Design review of a minibinder against a deazaflavin-dependent nitroreductase family protein

The starting design is an 83-residue, three-helix minibinder that sits against a helical stretch and adjoining loops of its target, a deazaflavin-dependent nitroreductase family protein from Actinomycetes. All structures and binding outcomes here are computed, not measured.

Target sequence: MSPSLDRPAGLDSPLTARVIKYGARANAALFKLTNGRVGGRWRVMAGWRKPAPVLLLEHIGRTSGRTFSTPLLFMRSGPDLVVVGSQGGLPKDPQWVANLRARPDVAVRLPRSGRSLVRARVADPAERAALWPQLLETYADFETYQTWTDREIPVIVLSPR

Starting design: DDDEDEVSKAVFGFIEKQLFELFYNHYKKHGYITKEQFKAYGELISSLKAFRRAVIKYGAGDPKIEKAFEDFEKKLKIFVKLL

A model of the two together, with the target as the first chain:
Amino acid sequence: MSPSLDRPAGLDSPLTARVIKYGARANAALFKLTNGRVGGRWRVMAGWRKPAPVLLLEHIGRTSGRTFSTPLLFMRSGPDLVVVGSQGGLPKDPQWVANLRARPDVAVRLPRSGRSLVRARVADPAERAALWPQLLETYADFETYQTWTDREIPVIVLSPR
Amino acid sequence: DDDEDEVSKAVFGFIEKQLFELFYNHYKKHGYITKEQFKAYGELISSLKAFRRAVIKYGAGDPKIEKAFEDFEKKLKIFVKLL
């Protein structure tokens, strides 16, 4: 069921894209520099829904071997955390997905809870189909992002280890 | 255009609200704010407004946006260290 029928006006504008991009970057800085005291929630459209929860994914660069931190919207599914490689509907998967495929034993930082060790895996099509409706309940914009790209946006499951 | 201004207000307003929460929670915990903390907060908010203006004015990737963000990040580090 497609929220694209209710696509917000102006979402395609270059100014809106810049504002969202740099706003998200500032929010990530809040999360990183305050050690999670703030910046643990993010929203694209202020009047559309409540801010969704954010974690920081620590992932290892496939080539460089360096550790990077990437803020991601997430939901819980039982003991697991579930994140989405939407990149706002851009045509290519984000690099952190490739990094997780190469080195799946990583860590996350949760708001107010600190650092947790997890193992990442990409959901297969059946698991993705089962999780997708729950993801949309958490953040309906994922359906909109899916309509903006031909790639199947990957769903990543982060299990405690 | 009005929709774009509303998005900008909402996005940067949300960031500013979180900065106020840091400032206010510190005050609630300690019962006071030092002159240094108050000044750093003011400079941080001013840098956020300058960053918003640069994002509105210039195209993505423009060095002026990057410089404004770097100044904001610097002021944020200073403010957080004072808490």
């Amino acid at each position: 069921m497609s929220p694209s029928l209710d696509r917000p006006a102006g979402l395609d504008s270059p100014l809106t894209a810049r504002v969202i991009k740099y706003g998200a970057r500032a929010n990530a800085a809040l999360f990183k520099l305050t050690n999670g005291r703030v910046g643990g929630r993010w929203r694209v459209m202020a009047g559309w829904r409540k801010p969704a929860p954010v974690l920081l994914l620590e992932h290892i660069g496939r080539t460089s071997g360096r550790t990077f931190s990437t803020p991601l919207l997430f939901m819980r599914s039982g003991p697991d955390l579930v994140v989405v490689g939407s990149q706002g509907g851009l045509p290519k998967d984000p690099q952190w997905v490739a990094n997780l495929r190469a080195r799946p034993d990583v860590a996350v930082r949760l708001p107010r809870s600190g650092r947790s060790l997890v193992r990442a895996r990409v959901a297969d099509p059946a698991e993705r189909a089962a999780l997708w409706p729950q993801l949309l309940e958490t953040y309906a914009d994922f359906e909109t992002y899916q309509t903006w790209t031909d790639r199947e946006i990957p769903v990543i499951v982060l299990s405690p280890r | 255009d009005d929709d774009e201004d509303e998005v900008s207000k909402a996005v940067f307003g949300f960031i500013e609200k979180q900065l106020f929460e840091l400032f206010y929670n510190h005050y609630k915990k300690h019962g006071y704010i030092t002159k240094e903390q108050f000044k750093a907060y003011g400079e941080l908010i001013s840098s956020l407004k300058a960053f918003r203006r640069a994002v509105i004015k210039y195209g993505a990737g423009d060095p002026k946006i990057e410089k404004a963000f770097e100044d904001f990040e610097k002021k944020l580090k200073i403010f957080v260290k004072l808490l």

Binder helix 1 runs along the target from Ser13, past Val19 and Leu30, to its Arg37–Met45 loop. Helix 2 and the following loop offer backbone hydrogen bonds to target Arg18, while helix 3 covers the target from Tyr22 to Leu33. Each variant is made from the parent, the best design so far. Residues belong to the binder unless identified as the target's.

1. The variant with Ser8 to Phe, Leu19 to Trp and Phe72 to Ile, modelled with the target, is seemingly a far weaker binder. The original residues touch target Val19, Leu30 and Ala26, respectively, but the variant cannot be placed reliably. Crowding by the new rings is plausible, though no single mutation can be blamed. The parent stays.

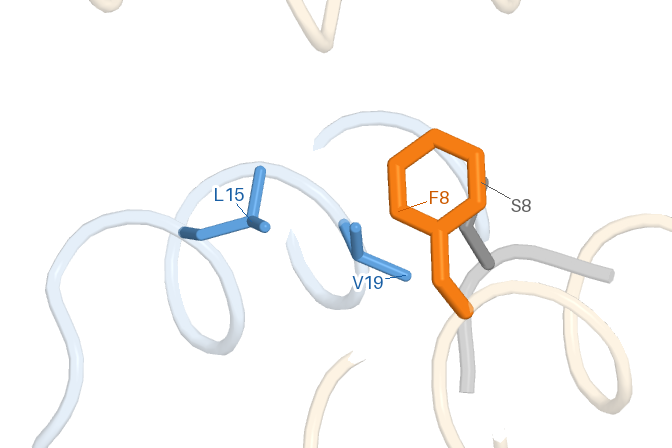
Ser8 to Phe near target Leu15 and Val19, with the old side chain gray, the new one orange and target residues blue. The close-ups each come from a single predicted structure, whose polar contacts are dashed; some don't hold up in repeat predictions, and the text doesn't count them.

2. Relative to the parent, Phe14 to Val makes the predicted interaction neither stronger nor weaker. Phenylalanine lies against target Arg41, Trp42, Arg43 and Pro51, whereas valine reaches only Trp42. The ring's wider coverage apparently adds little. The mutation is not kept.

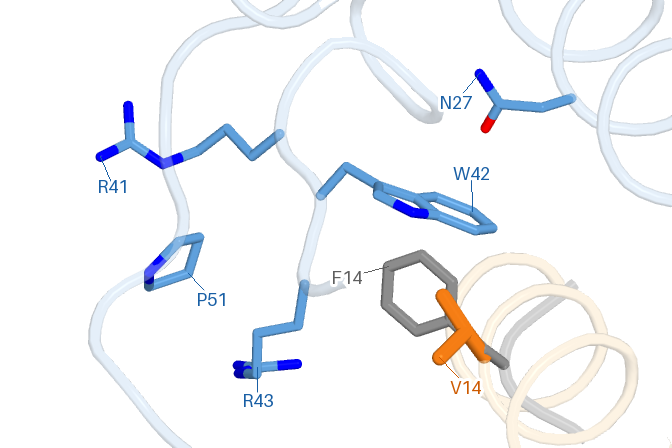
Phe14 to Val beside target Arg41, Trp42, Arg43 and Pro51.

3. The Phe14 to Ile variant is predicted to bind much like the parent. Isoleucine also touches only target Trp42, again suggesting that the ring is dispensable. The parent is unchanged.

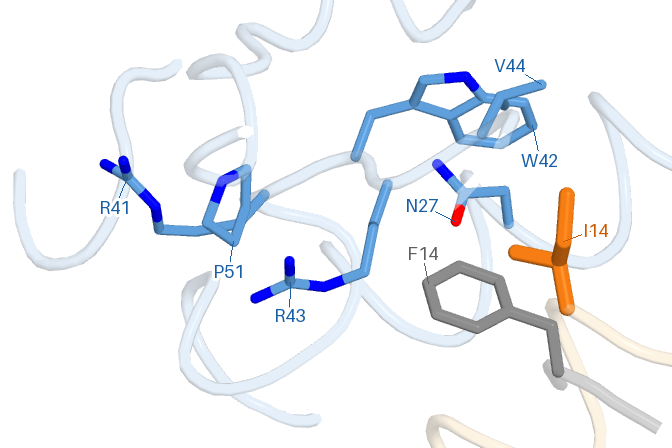
Phe14 to Ile beside target Arg41, Trp42, Arg43 and Val44.

4. Predicted binding with Phe14 to Glu and Ile65 to Leu improves. Glu14 rests against target Trp42 and Val44, and Leu65 keeps the contact with target Tyr22. Gln18 trades a hydrogen bond to target Asn27 for one to the target's Arg41 backbone, and Glu66 gains one to target Tyr22. An acid may suit the arginine-rich loop, although this variant cannot separate the mutations. Both are carried forward.

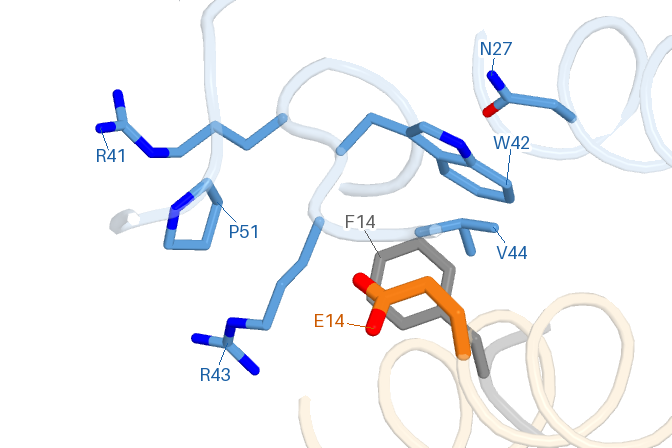
Phe14 to Glu with target Arg41, Trp42, Arg43 and Val44.

5. The variant with Ile15 to His, Gln18 to Tyr and Ala60 to His seems no different as a binder when modelled. His15 reaches further than isoleucine, hydrogen bonding to the backbone of target Gly23, and His60 extends from target Arg18 to Lys21 and Tyr22. Tyr18 keeps the backbone bond to target Arg41 but loses that to target Gly39. Gains and losses may cancel, and none of the mutations is kept.

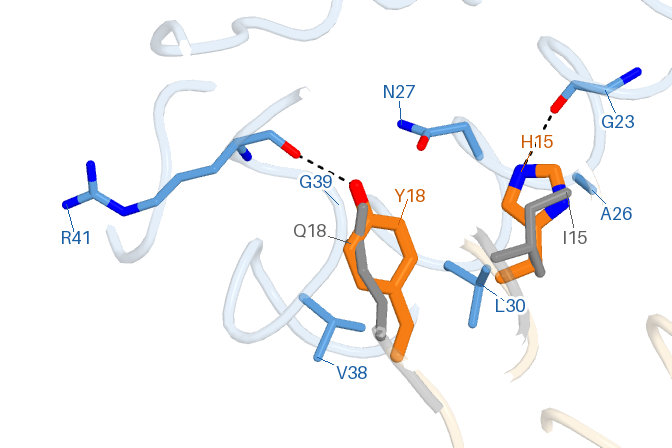
Gln18 to Tyr and Ile15 to His among target Gly23, Leu30, Gly39 and Arg41.

6. Relative to the parent, Ser8 to Ala leaves the computed interaction about as strong. Alanine sits against target Val19, which serine only grazes, but the difference seems too small to matter. The parent stays.

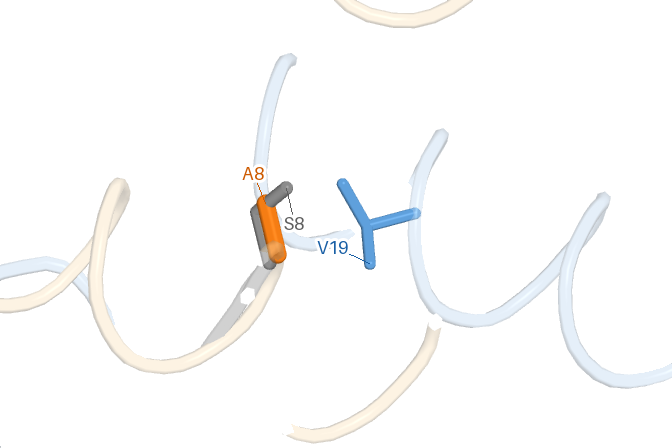
Ser8 to Ala next to target Val19.

7. The Asp3 to Trp variant is predicted to be a stronger binder than the parent. Aspartate has no lasting contact, while tryptophan settles among target Pro8, Gly10, Leu11, Met45 and Trp148. Its broad ring probably buries a largely nonpolar patch that the parent leaves open. Trp3 is carried forward.

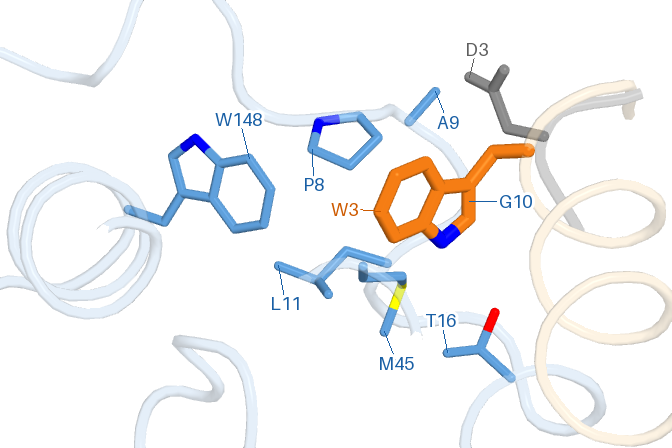
Asp3 to Trp among target Pro8, Gly10, Leu11, Met45 and Trp148.

8. Modelled binding with Gln18 to Thr, Ile56 to Val and Glu66 to Lys worsens. The shorter Thr18 loses the backbone hydrogen bonds to target Gly39 and Arg41. Lys66 reverses a charge, giving up the salt bridge to target Arg25 and the hydrogen bond to target Tyr22. Val56 preserves its backbone bond to target Arg18, so the other mutations are likelier causes. All are discarded.

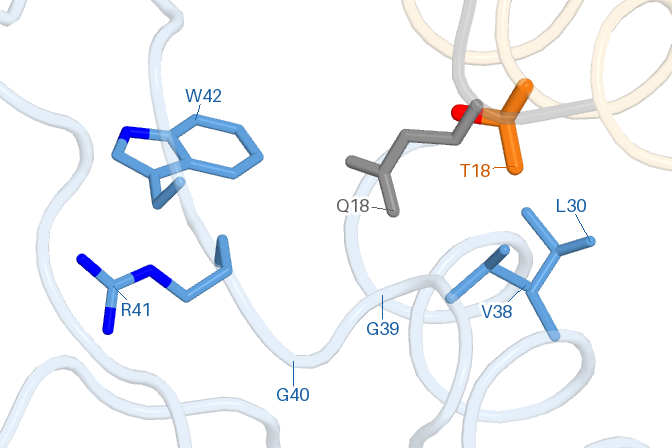
Gln18 to Thr near target Leu30, Val38, Gly39 and Arg41.

9. The variant with Glu4 to Pro, Ser8 to Ala and Phe69 to Trp, modelled in the complex, is seemingly a stronger binder. Pro4 gives up a hydrogen bond to target Ser13 but adds contact with target Gly10, and Asp1 now bonds to the backbone of target Ala9. Ala8 meets target Val19, and Trp69 covers target Arg25 and Ala26 as phenylalanine does. Proline may steady the first turn of helix 1, but credit is uncertain, beyond Ala8 having made little difference alone. All three are kept.

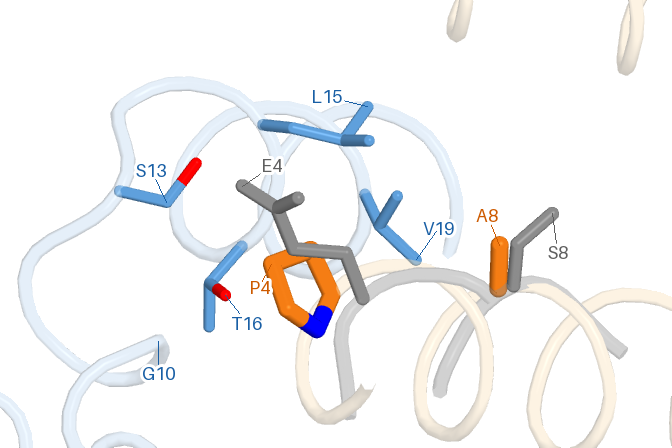
Glu4 to Pro and Ser8 to Ala along target Gly10, Ser13, Leu15 and Val19.

10. Relative to the parent, Glu14 to Leu makes the predicted interaction weaker. Leucine retains target Trp42 but loses target Val44, and Gln18 loses its bond to target Gly39. Lys17 no longer lies near the like charge of target Arg43, but that relief seems insufficient. The result supports a preference for an acid over a hydrophobic residue beside this basic loop. Glu14 stays.

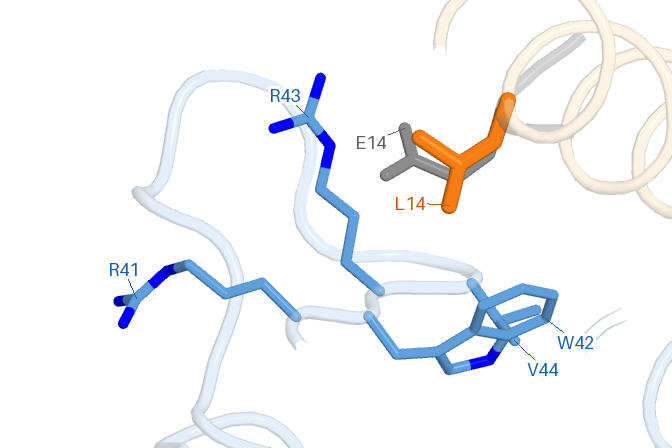
Glu14 to Leu beside target Trp42, Arg43 and Val44.

11. The Trp69 to Asp variant is about level with the parent in computed binding. Ring contacts with target Arg25 and Ala26 give way to a salt bridge with that arginine and contact with target Tyr22. Charge pairing may compensate for the lost ring. Trp69 is retained.

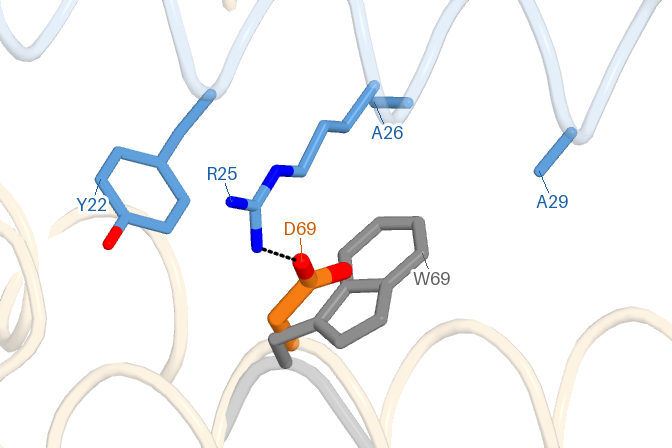
Trp69 to Asp near target Tyr22, Arg25 and Ala26.

12. Predicted binding with Phe51 to Val holds. Valine loses phenylalanine's contact with target Tyr22, but Trp69 now touches that tyrosine, perhaps making up the difference. The parent is unchanged.

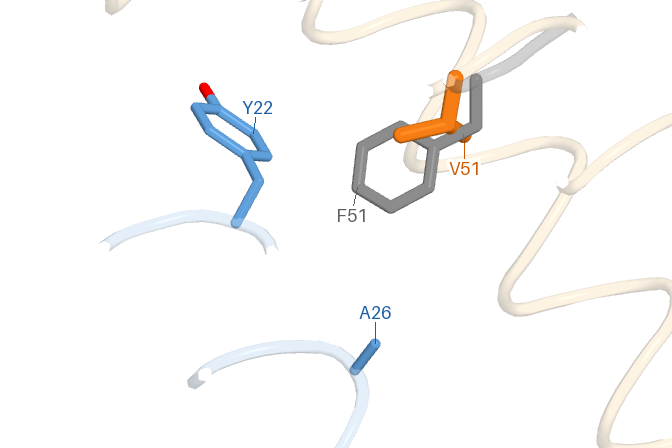
Phe51 to Val with target Tyr22 and Ala26.

13. The variant with Trp3 to Leu and Leu65 to Phe is seemingly a weaker binder in the modelled complex. Leu3 still meets target Pro8, Gly10 and Leu11 but misses Met45 and Trp148, and Asp1 loses its bond to target Ala9. Position 65 touches target Tyr22 either way, which points tentatively to the smaller residue at position 3. Neither mutation is kept.

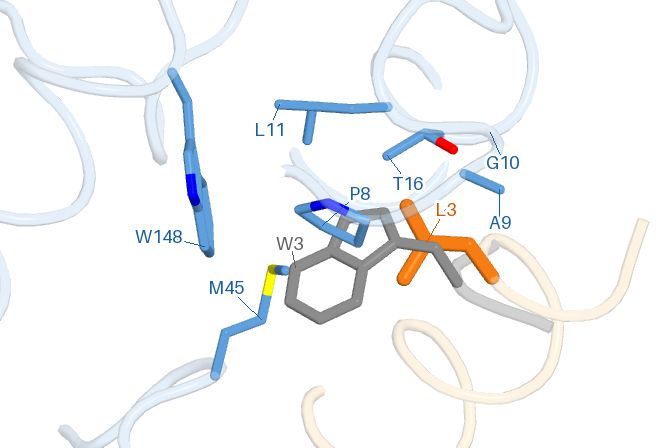
Trp3 to Leu among target Pro8, Leu11, Met45 and Trp148.

14. Relative to the parent, Trp3 to Ser, Glu14 to Tyr and Glu66 to Trp make the computed interaction far weaker. Ser3 leaves the nonpolar patch, and Trp66 forfeits the polar links to target Tyr22 and Arg25. Tyr14 gains a backbone hydrogen bond to target Arg41 but loses target Val44 and the negative charge. These losses probably add up, and the parent stays.

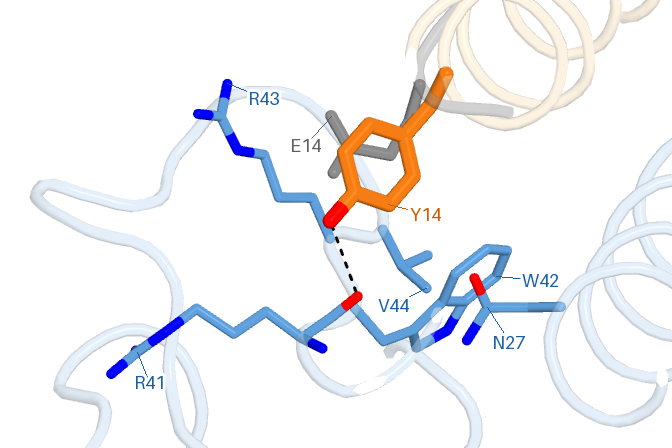
Glu14 to Tyr beside target Arg41, Trp42 and Val44.

15. The variant with Pro4 to His and Leu19 to Phe is expected to be a weaker binder than the parent. His4 keeps target Leu15 but exchanges target Gly10 and Ser13 for Thr16. Phe19 touches target Leu30, as leucine does. Contacts also change at Asp1, Val7 and Val11, so either mutation may be unseating helix 1. Both are dropped.

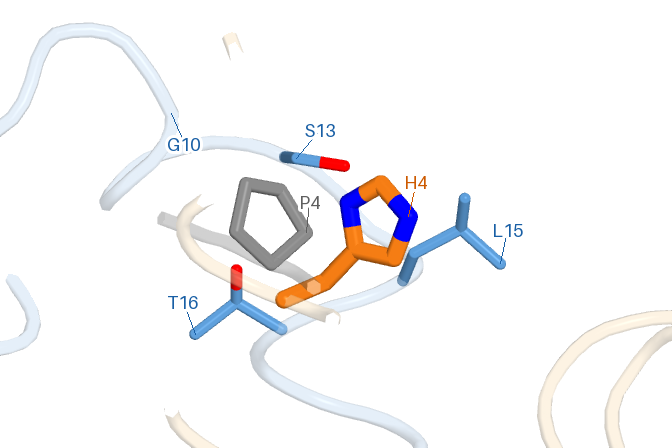
Pro4 to His near target Gly10, Ser13, Leu15 and Thr16.

16. Computed binding with Ile15 to Gln improves. Isoleucine touches target Ala26, whereas glutamine hydrogen bonds to the backbone of target Gly23 and lies against target Leu30. Val11 and Phe12 also reach that glycine, while Trp3 and Pro4 shed some contacts. Glycine leaves its backbone accessible, which probably suits a slender polar side chain. Histidine's similar bond in variant 5 brings no net gain, but other mutations accompany it. Gln15 is carried forward.

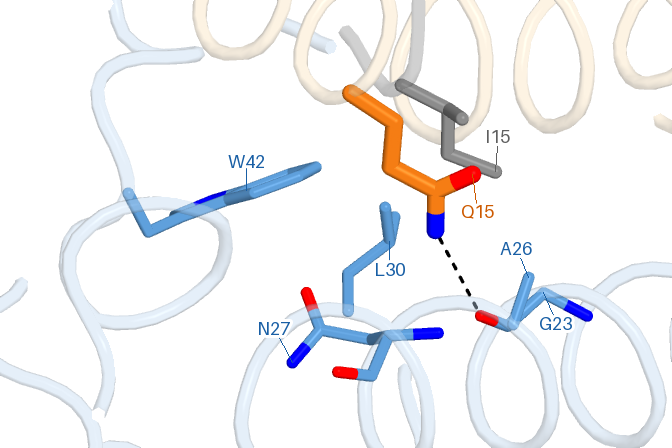
Ile15 to Gln among target Gly23, Ala26, Asn27 and Leu30.

17. The Ala8 to Tyr variant, modelled with the target, is seemingly a weaker binder. Tyrosine only brushes target Val19, where alanine sits closely, and Asp1 loses its backbone bonds to target Ala9 and Gly10. A ring may be too bulky here, consistent with Phe8 in variant 1. Ala8 stays.

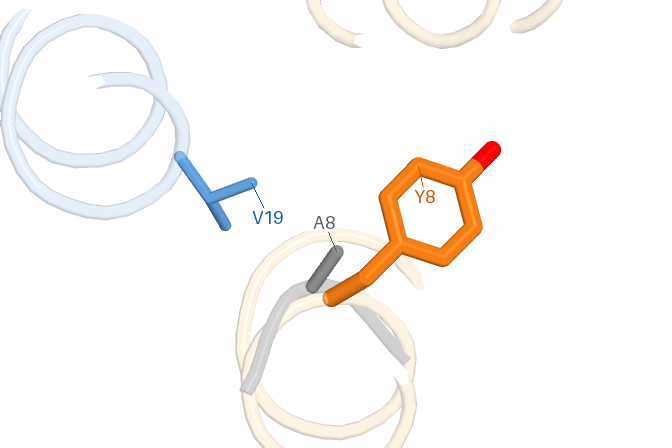
Ala8 to Tyr next to target Val19.

18. Relative to the parent, Ala60 to Tyr makes the predicted interaction neither stronger nor weaker. Tyrosine lies against target Arg18, Lys21 and Tyr22, which alanine scarcely reaches. The contacts do not explain why this brings no gain. The mutation is not kept.

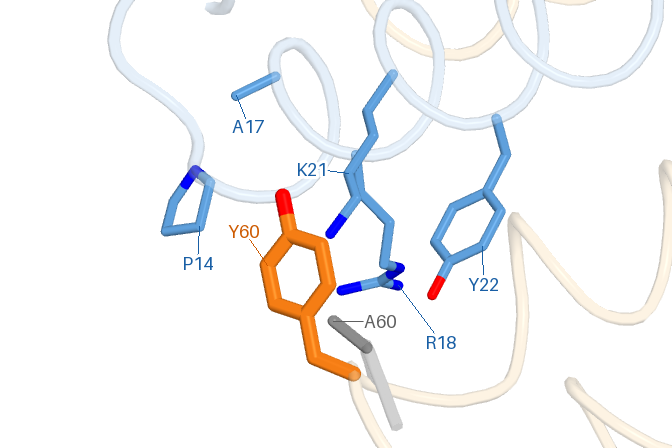
Ala60 to Tyr beside target Arg18, Lys21 and Tyr22.

The best design is variant 16, carrying Asp3 to Trp, Glu4 to Pro, Ser8 to Ala, Phe14 to Glu, Ile15 to Gln, Ile65 to Leu and Phe69 to Trp. It is predicted to bind far better than the starting design, and its interface is modelled with confidence.

Final design: DDWPDEVAKAVFGEQEKQLFELFYNHYKKHGYITKEQFKAYGELISSLKAFRRAVIKYGAGDPKLEKAWEDFEKKLKIFVKLL

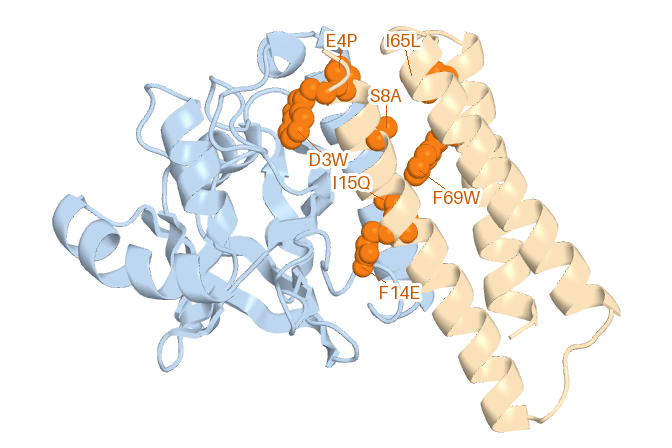
The whole final complex, with the target pale blue, the binder pale orange and side chains that differ from the start as orange spheres.

The predictions most clearly favor three features of helix 1: tryptophan at position 3 against target Pro8, Leu11 and Trp148, glutamate at 14 by the basic loop, and glutamine at 15 for the backbone of target Gly23. In the final model, Glu14 forms a salt bridge with target Arg43. Position 8, facing target Val19, is best kept small.

Support for Pro4, for Gln18 bonding to the backbone of target Gly39 and Arg41, and for Glu66 pairing with target Arg25 comes only from combined mutations. The backbone bonds to target Arg18 and the nonpolar cover over target Leu30 and Leu33 appear in both starting and final designs, but their contributions are not isolated. Positions 51, 60 and 69 tolerate the quite different residues tried there.

The predictions disfavor a ring at position 8 and leucine in place of Glu14 and, less certainly, shrinking Trp3, shortening Gln18 or removing the acid at 66. Extra contact alone does not reliably improve predicted binding.